A nanobody against a DUF1330 domain-containing protein

The surface covered by this nanobody combines a helical stretch rich in alanine and proline with a neighboring strand that displays aromatic side chains, flanked by loops. It belongs to the target, a DUF1330 domain-containing protein from Robiginitomaculaceae. All structures and binding outcomes described here are computed, and none has been measured.

Target sequence: MKRLALIAAFALAACSAADTSPSPDAVSTPDVSEAPAPIGAYMIVQGKDYAPGSLGPYAAALPPIYAKYGGRYVAFETDIDVAEGGSDYSAVIISAWPSKTAARAFWDSPEYREAIKLREGIGTFDVVIVGALPTQ

Starting nanobody: QVQLQESGGGLVQPGGSLRLSCTASESIENFLFIGWYRQISGKERELVARISMRSNKLDYSDSVKGRFTITRDNTKNTVYLQMNSLKRGDTAVYYCNAFLFEGGLLVFIWGQGTQVTVSS

In silico complex, binder last:
């Protein structure tokens, strides 16, 4: 039986325009912002045991390194709502990366290994890199 | 291109008061943090007070708790630092600072700074 009929039914809207060279302008939508890059991985940072604002120099060094390696923030939380457990972290920060390889390249980069010295002796940090679920 | 303009610094005697103002060129409601740092001569900049804009949480350094108060007026895009019971150790350049997101990256904006001098 025809699984293709279901796909052809969703192509119904193309039936009337399929053979007439449709204007390419219909596929150009210049007033629509570019979609965000696909997410392949997250870096999740949990930090504590530092005074507010003490990580300022460290945080200020990161944006150009993020930009170079394709990272962006997707969560930056300093007022954590603990739903369960005894978490005492002062911050949870989630960044998105194109892949685990990209996130690791950032972490191991000469720029970041220099920048991370700015938080040496300031606080306690747990950092993990996790894969994003596949998109369909 | 957010800009920050400070005012209100000056010379004051110990025990006196000053009020600093910082006005942003754009709405402050979408900032992550806005507040005040200071640089005491020969030292690194340190947090004085800040507002977490999404939660309204206030942070103060231990050295100013009970003496300084940070407030805001969103309709004027302005934050204030009321400094009471000033001490000679409060002498510093005070900087307004904002943290915000733009395109998924942190953007850090500093004012030019305003001098506060506590001296008899």
């Amino acid at each position: 039986m025809k699984r293709l009929a279901l796909i052809a039914a969703f192509a119904l809207a193309a039936c009337s325009a399929a053979d007439t060279s449709p204007s390419p302008d219909a596929v150009s939508t210049p007033d629509v912002s570019e979609a965000p890059a696909p997410i392949g991985a997250y870096m999740i940072v949990q930090g504590k045991d530092y005074a507010p604002g003490s990580l300022g120099p460290y945080a200020a060094a990161l944006p150009p390194i993020y930009a170079k390696y394709g990272g962006r923030y997707v969560a930056f939380e300093t007022d954590i709502d603990v739903a369960e457990g005894g978490s005492d972290y002062s911050a949870v920060i989630i960044s998105a990366w194109p892949s685990k390889t990209a996130a690791r390249a950032f972490w191991d980069s000469p720029e970041y290994r220099e920048a991370i010295k700015l938080r040496e002796g300031i606080g306690t940090f747990d950092v993990v890199i996790v894969g994003a679920l596949p998109t369909q | 291109q957010v800009q920050l303009q400070e005012s209100g610094g000056g010379l004051v005697q110990p025990g006196g008061s000053l009020r600093l103002s910082c006005t942003a060129s754009e709405s402050i409601e979408n900032f992550l943090f806005i507040g005040w740092y200071r640089q005491i001569s020969g030292k690194e900049r340190e947090l004085v007070a800040r507002i977490s804009m999404r939660s309204n949480k206030l942070d103060y350094s231990d050295s100013v708790k009970g003496r300084f108060t940070i407030t805001r007026d969103n309709t004027k895009n302005t934050v204030y630092l009321q400094m009471n019971s000033l001490k000679r150790g409060d002498t510093a350049v005070y900087y307004c600072n904002a943290f915000l997101f733009e395109g998924g990256l942190l953007v850090f904006i500093w004012g030019q700074g305003t001098q506060v001098t506590v001296s008899s």

Residues are numbered sequentially along each chain, without an antibody numbering scheme. Every mutation is in the nanobody, and each mutant is made from and compared with the best design so far, called the incumbent.

We begin with Leu58 to Thr, at a CDR2 position with no steady target contact. The prediction is that binding stays about the same. Thr58 makes no steady contact either, although the pose shifts and the nanobody's Phe33 leaves target Phe76. The starting design remains the incumbent.

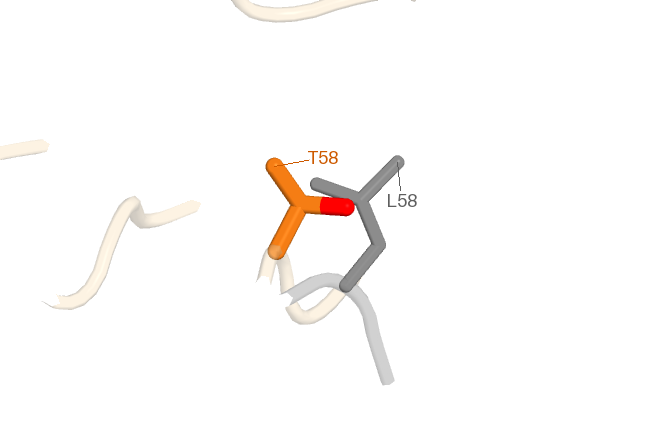
Leu58 to Thr, with the old side chain gray and the new one orange; target residues, blue in these close-ups, are too distant to appear here. Dashes in these pictures mark polar contacts in a single prediction; only those that persist from model to model count as bonds in the text.

Asn30 to Ser shortens a polar CDR1 residue that has no lasting contact with the target. Here the mutation keeps predicted binding roughly steady, and it is not retained. The pose moves, but serine also finds no partner, which probably explains the indifference.

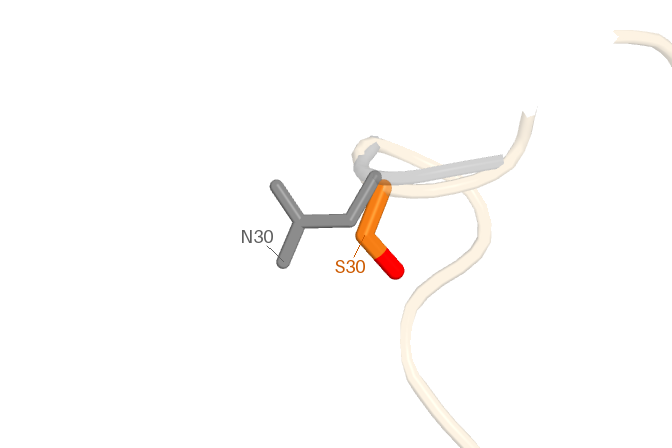
Asn30 to Ser, with no target residue near enough to draw.

Phe101 to Leu replaces a CDR3 ring that rests against target Tyr73 and Phe76. The mutant is predicted to bind far more tightly and becomes the incumbent. Leu101 touches only Tyr73, and the nanobody's framework Leu47 loses target Gly53. These losses do not explain the gain, though a smaller side chain may let the loop settle more comfortably.

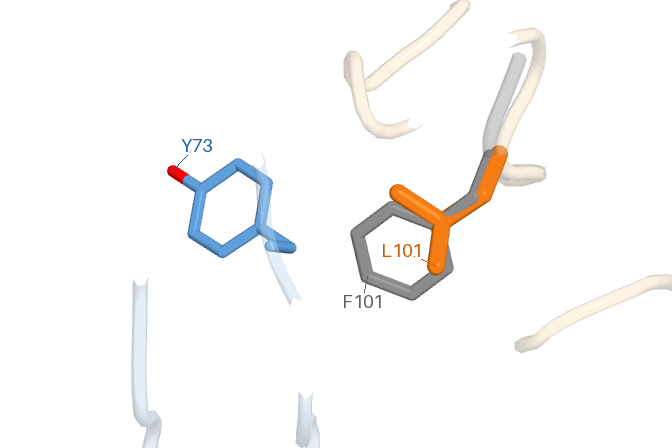
Phe101 to Leu beside target Tyr73, with the old nanobody laid onto the new pose.

Phe108 to Lys puts a charge in place of a CDR3 ring lying on Ala59 and Ala60 of the target helix. This is expected to weaken the complex, so Phe108 stays. Lysine reaches only Ala60, while the nanobody's Leu106 trades target Phe76 for Ala59. Alanine methyl groups offer nothing to a charge and are probably better covered by a broad nonpolar ring.

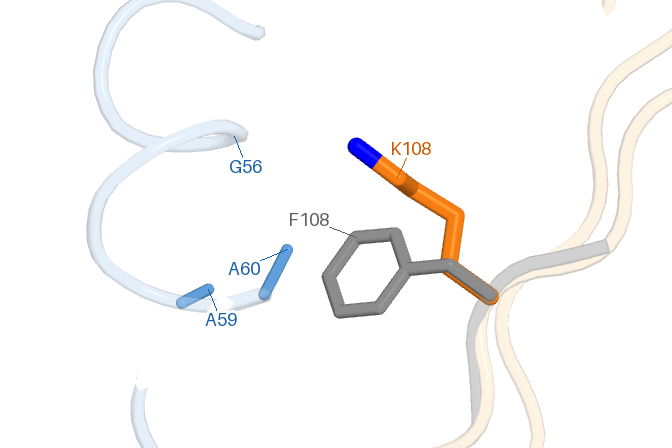
Phe108 to Lys, with target Gly56, Ala59 and Ala60.

Gly104 to Asp adds a side chain where the CDR3 backbone hydrogen-bonds to the backbone of target Tyr73. The change seems to do little to modelled binding and is set aside. The hydrogen bond survives, plausibly because it needs no particular side chain, and Asp104 lies against target Arg72 without a salt bridge. The nanobody's Leu105 and Val107 gain target Pro63 and Leu47 regains Gly53, but Leu101 loses Tyr73.

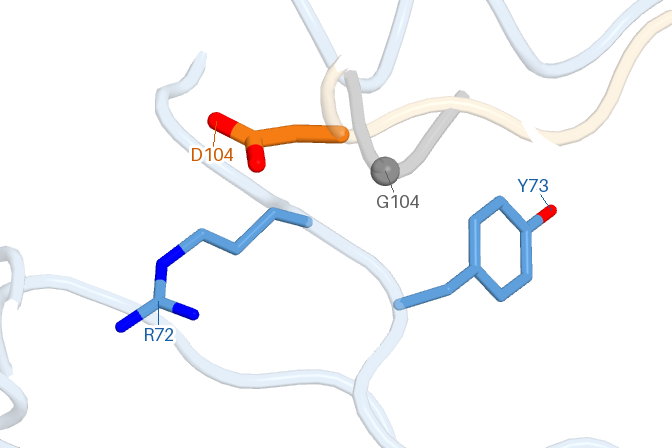
Gly104 to Asp, with target Arg72 and Tyr73.

Asn56 to Asp introduces a negative charge at a CDR2 position with no steady hold on the target. Its computed effect on binding is about neutral, and the incumbent stands. The aspartate also stays clear of the target, so its charge presumably has little to act on.

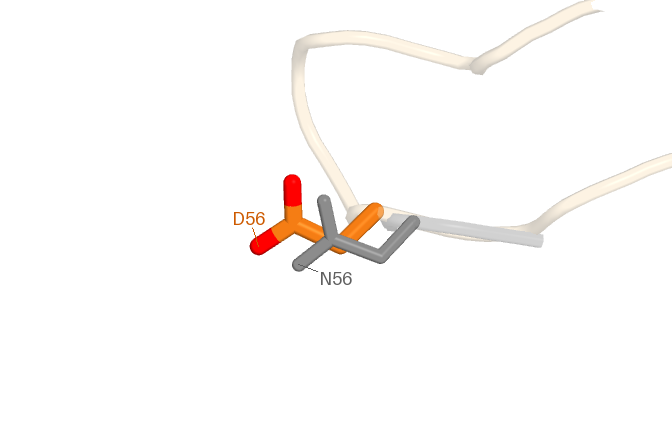
Asn56 to Asp, with no target residue within drawing range.

The next mutant combines Arg54 to His in CDR2 with Gly103 to Trp, Leu105 to Val and Leu106 to Thr in CDR3. In the incumbent, Arg54 forms a salt bridge with target Glu77, Gly103 grazes Arg72, Leu105 rests on Tyr66, and Leu106 on Tyr73 and Phe76. The prediction is much weaker binding, and the set is discarded. In a shifted pose, His54 has no steady contact, Trp103 brushes target residues 7 to 9, Val105 meets Pro63, and Thr106 keeps only Tyr73. Losing the salt bridge and some nonpolar packing could both matter, but the effects cannot be separated.

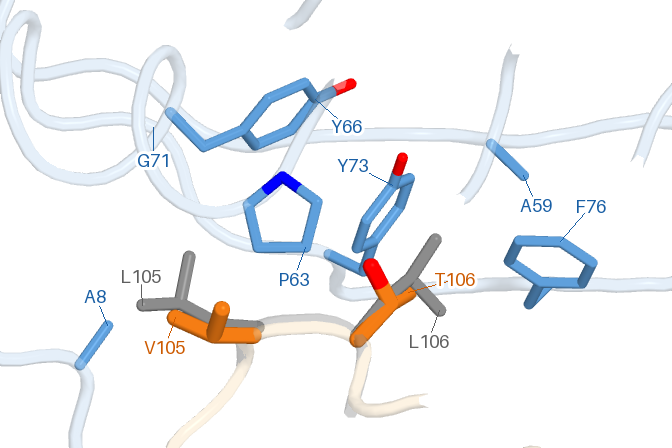
Leu106 to Thr and Leu105 to Val, with target residues including Pro63, Tyr66, Tyr73 and Phe76.

Ile109 to Val trims a CDR3 residue that makes no steady target contact. Here predicted binding holds about level, and isoleucine is kept. Valine likewise stays off the interface, so the missing carbon probably matters little.

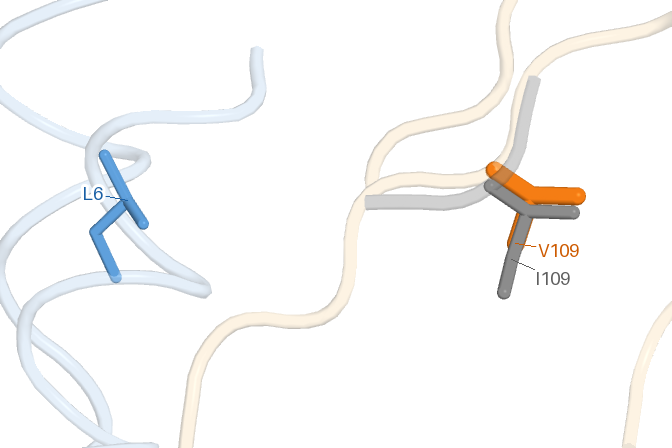
Ile109 to Val, with target Leu6.

Another mutant joins Phe33 to Gln in CDR1, Arg50 to Tyr in CDR2, and Gly104 to Ser and Phe108 to Trp in CDR3. Phe33 packs against target Phe76 and Thr78, Arg50 against Pro52, and Phe108 against Ala59 and Ala60, while Gly104 bonds to the Tyr73 backbone. This complex is predicted to be far weaker than the incumbent's and is dropped. No reliable pose emerges, so new contacts cannot be described. Altering several anchoring points together may be too disruptive.

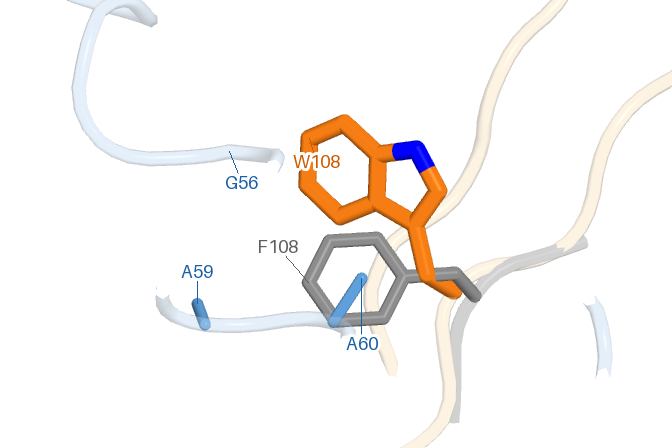
Phe108 to Trp, laid onto the earlier design's pose, with target Gly56, Ala59 and Ala60.

Gly104 to Leu, Leu105 to Phe, Leu106 to Arg and Ile109 to Leu together rework CDR3. The first three old residues engage the target's Tyr73 backbone, Tyr66, and the Tyr73 and Phe76 pair, respectively, while Ile109 has no steady partner. These mutations are expected to weaken the complex greatly, and none is kept. The nanobody cannot be placed with confidence. Added bulk and a charge at a nonpolar contact are both plausible causes.

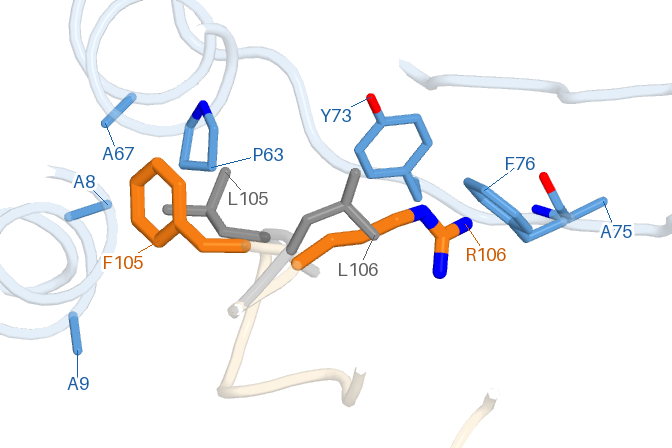
Leu106 to Arg and Leu105 to Phe, laid onto the earlier design's pose, with target residues including Pro63, Ala67, Tyr73 and Phe76.

Phe33 to Ser removes the CDR1 ring that lies against target Phe76 and Thr78. The change seems to hurt predicted binding, so phenylalanine remains. Ser33 makes no steady contact, the pose shifts, and the nanobody's Arg50 loses target Pro52. Serine is probably too small and polar to fill this space.

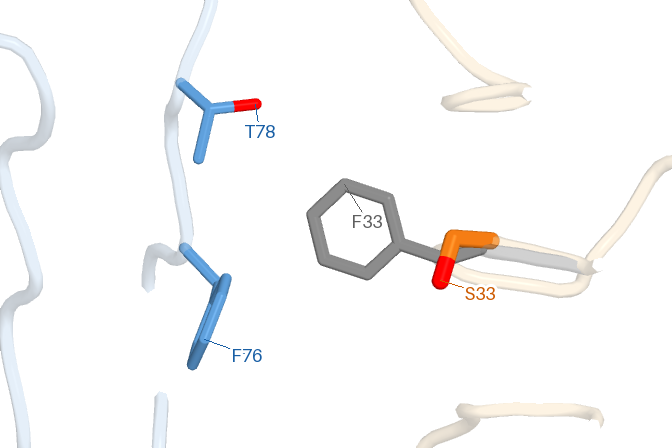
Phe33 to Ser, with target Phe76 and Thr78.

Next come Glu29 to Ser in CDR1, Ser52 to Asn in CDR2, and Leu101 to Asn and Phe108 to His in CDR3. Glu29 has no steady contact, Ser52 grazes target Thr78, Leu101 touches Tyr73, and Phe108 covers Ala59 and Ala60. The computed effect is unfavorable, and the incumbent stands. Asn52 hydrogen-bonds to Thr78, Asn101 only brushes Tyr73, and Ser29 and His108 have no steady partners. The pose shifts, bringing the nanobody's Leu47 onto target Gly53 and Leu105 onto Pro63. Given the earlier lysine result, the loss of Phe108 is a reasonable suspect.

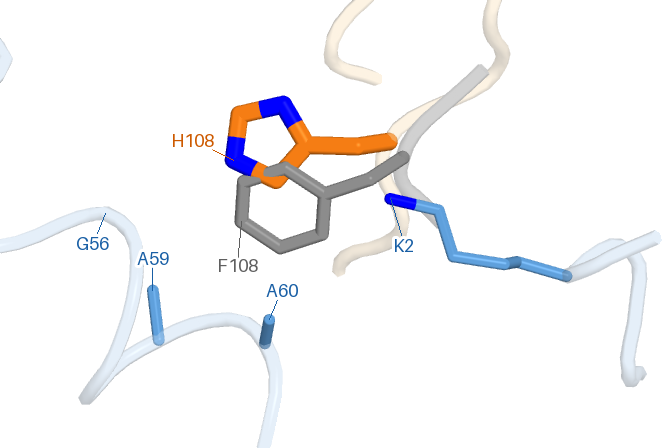
Phe108 to His, with target Lys2, Gly56, Ala59 and Ala60.

Ser52 to Asn and Leu101 to Asn now appear with two CDR2 mutations, Met53 to Ile and Leu58 to Thr. Again Ser52 starts out grazing target Thr78 and Leu101 touching Tyr73, while Met53 and Leu58 lack steady contacts. The prediction is enhanced binding, and all four mutations pass into the new incumbent. The longer Asn52 hydrogen-bonds to Thr78, whereas Ile53, Thr58 and Asn101 have no steady partners. The nanobody's Leu105 and Val107 gain target Pro63, and Phe108 extends to Gly56. The new bond and wider helix coverage may both help, but no single mutation can take the credit.

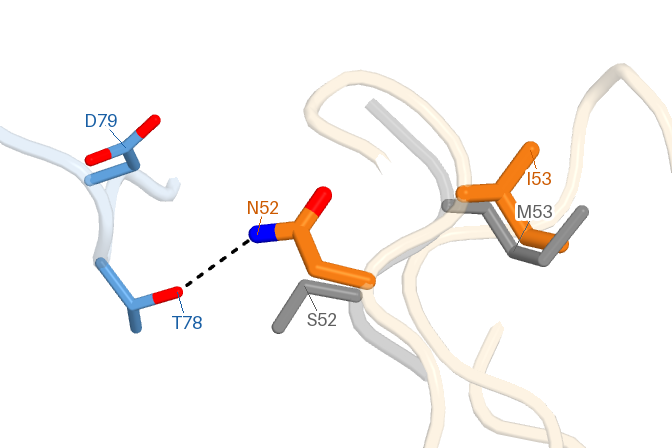
Ser52 to Asn and Met53 to Ile, with target Thr78 and Asp79.

Asn52 to Trp is then combined with Gly103 to Asp, Leu106 to Gly and Val107 to Tyr. Asn52 bonds to target Thr78, Gly103 has no steady contact, Leu106 lies on Tyr73 and Phe76, and Val107 on Pro63. Here predicted binding falls sharply, and the incumbent is retained. No trustworthy pose is found. Glycine cannot supply leucine's packing, and two large rings may crowd their sites, though the individual effects are unknown.

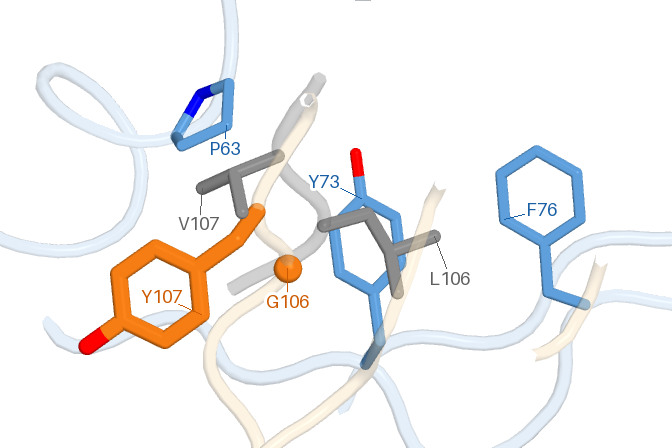
Leu106 to Gly and Val107 to Tyr, with target Pro63, Tyr73 and Phe76.

A further mutant pairs Arg50 to Tyr with three CDR3 mutations, Glu102 to Phe, Leu105 to Tyr and Phe108 to Ile. Arg50 rests on target Pro52, Glu102 has no steady partner, Leu105 touches Pro63, and Phe108 spans Gly56, Ala59 and Ala60. The mutant is predicted to bind far less tightly and is not adopted. Tyr50 grazes target Gly53, Phe102 grazes Val32, Tyr105 moves to Pro30 and Arg72, and Ile108 touches Ala60 and Pro63. In the shifted pose, the nanobody's Tyr37 and Lys57 gain hydrogen bonds to the target backbone and Phe99 meets target Ala59, but Leu32, Leu47 and Val107 lose Phe76, Pro52 and Pro63, respectively. The new contacts apparently cannot replace the established fit.

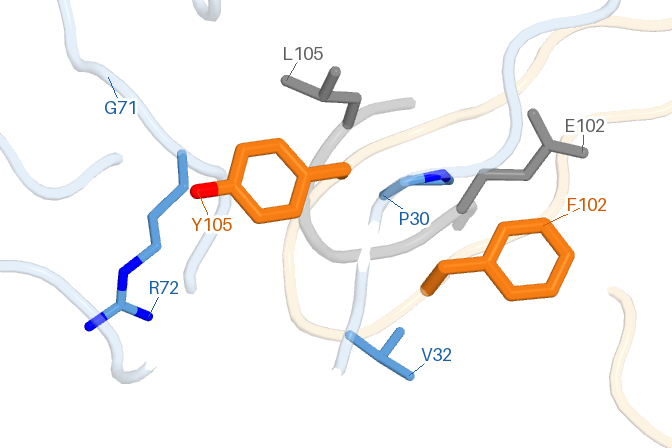
Leu105 to Tyr and Glu102 to Phe, with target Pro30, Val32, Gly71 and Arg72 and the old nanobody laid onto the new pose.

Leu106 to Glu substitutes an acid for the CDR3 leucine against target Tyr73 and Phe76. It is expected to weaken the complex severely, so leucine stays. This mutation alone leaves no dependable pose, probably because burying a carboxylate against aromatic rings costs hydration and gives little back.

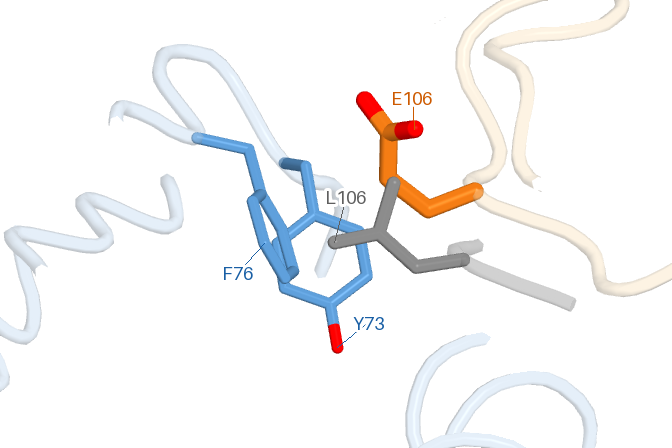
Leu106 to Glu, with target Tyr73 and Phe76.

The best design therefore carries Ser52 to Asn, Met53 to Ile, Leu58 to Thr and Phe101 to Asn, the last reached by way of leucine. Its interface is modelled with confidence, and it is predicted to bind far better than the starting nanobody.

Final nanobody: QVQLQESGGGLVQPGGSLRLSCTASESIENFLFIGWYRQISGKERELVARINIRSNKTDYSDSVKGRFTITRDNTKNTVYLQMNSLKRGDTAVYYCNAFLNEGGLLVFIWGQGTQVTVSS

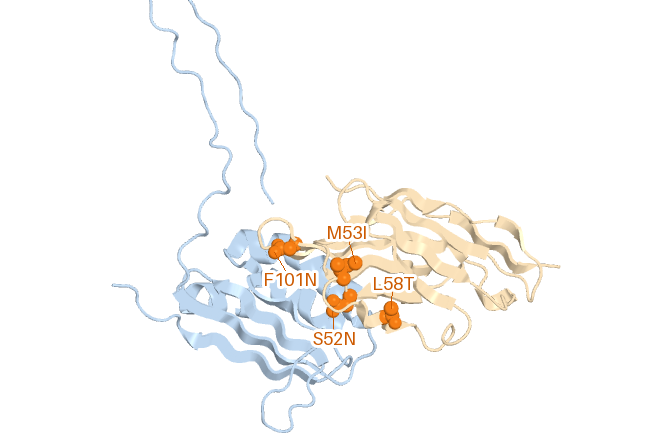
The whole final complex, with the target pale blue, the nanobody pale orange and the side chains that differ from the start as orange spheres.

The predictions favor nonpolar coverage of the target's aromatic strand and adjacent helix. Single mutations support leucine at nanobody position 106 against target Tyr73 and Phe76, phenylalanine at 108 over Gly56, Ala59 and Ala60, and phenylalanine at 33 beside Thr78. The best model adds nanobody Leu32 and Phe99 on target Phe76, and Leu105 and Val107 on Pro63. Its polar links, whose separate worth is untested, run from nanobody Asn52 to target Thr78, from Arg54 to Glu77 and the Phe76 backbone, and from Gly104 to the Tyr73 backbone. The predictions argue against charge at nanobody positions 106 and 108, a small polar residue at 33, and phenylalanine at 101, where a smaller side chain is preferred. Conservative changes away from the interface, made singly, are expected to achieve little.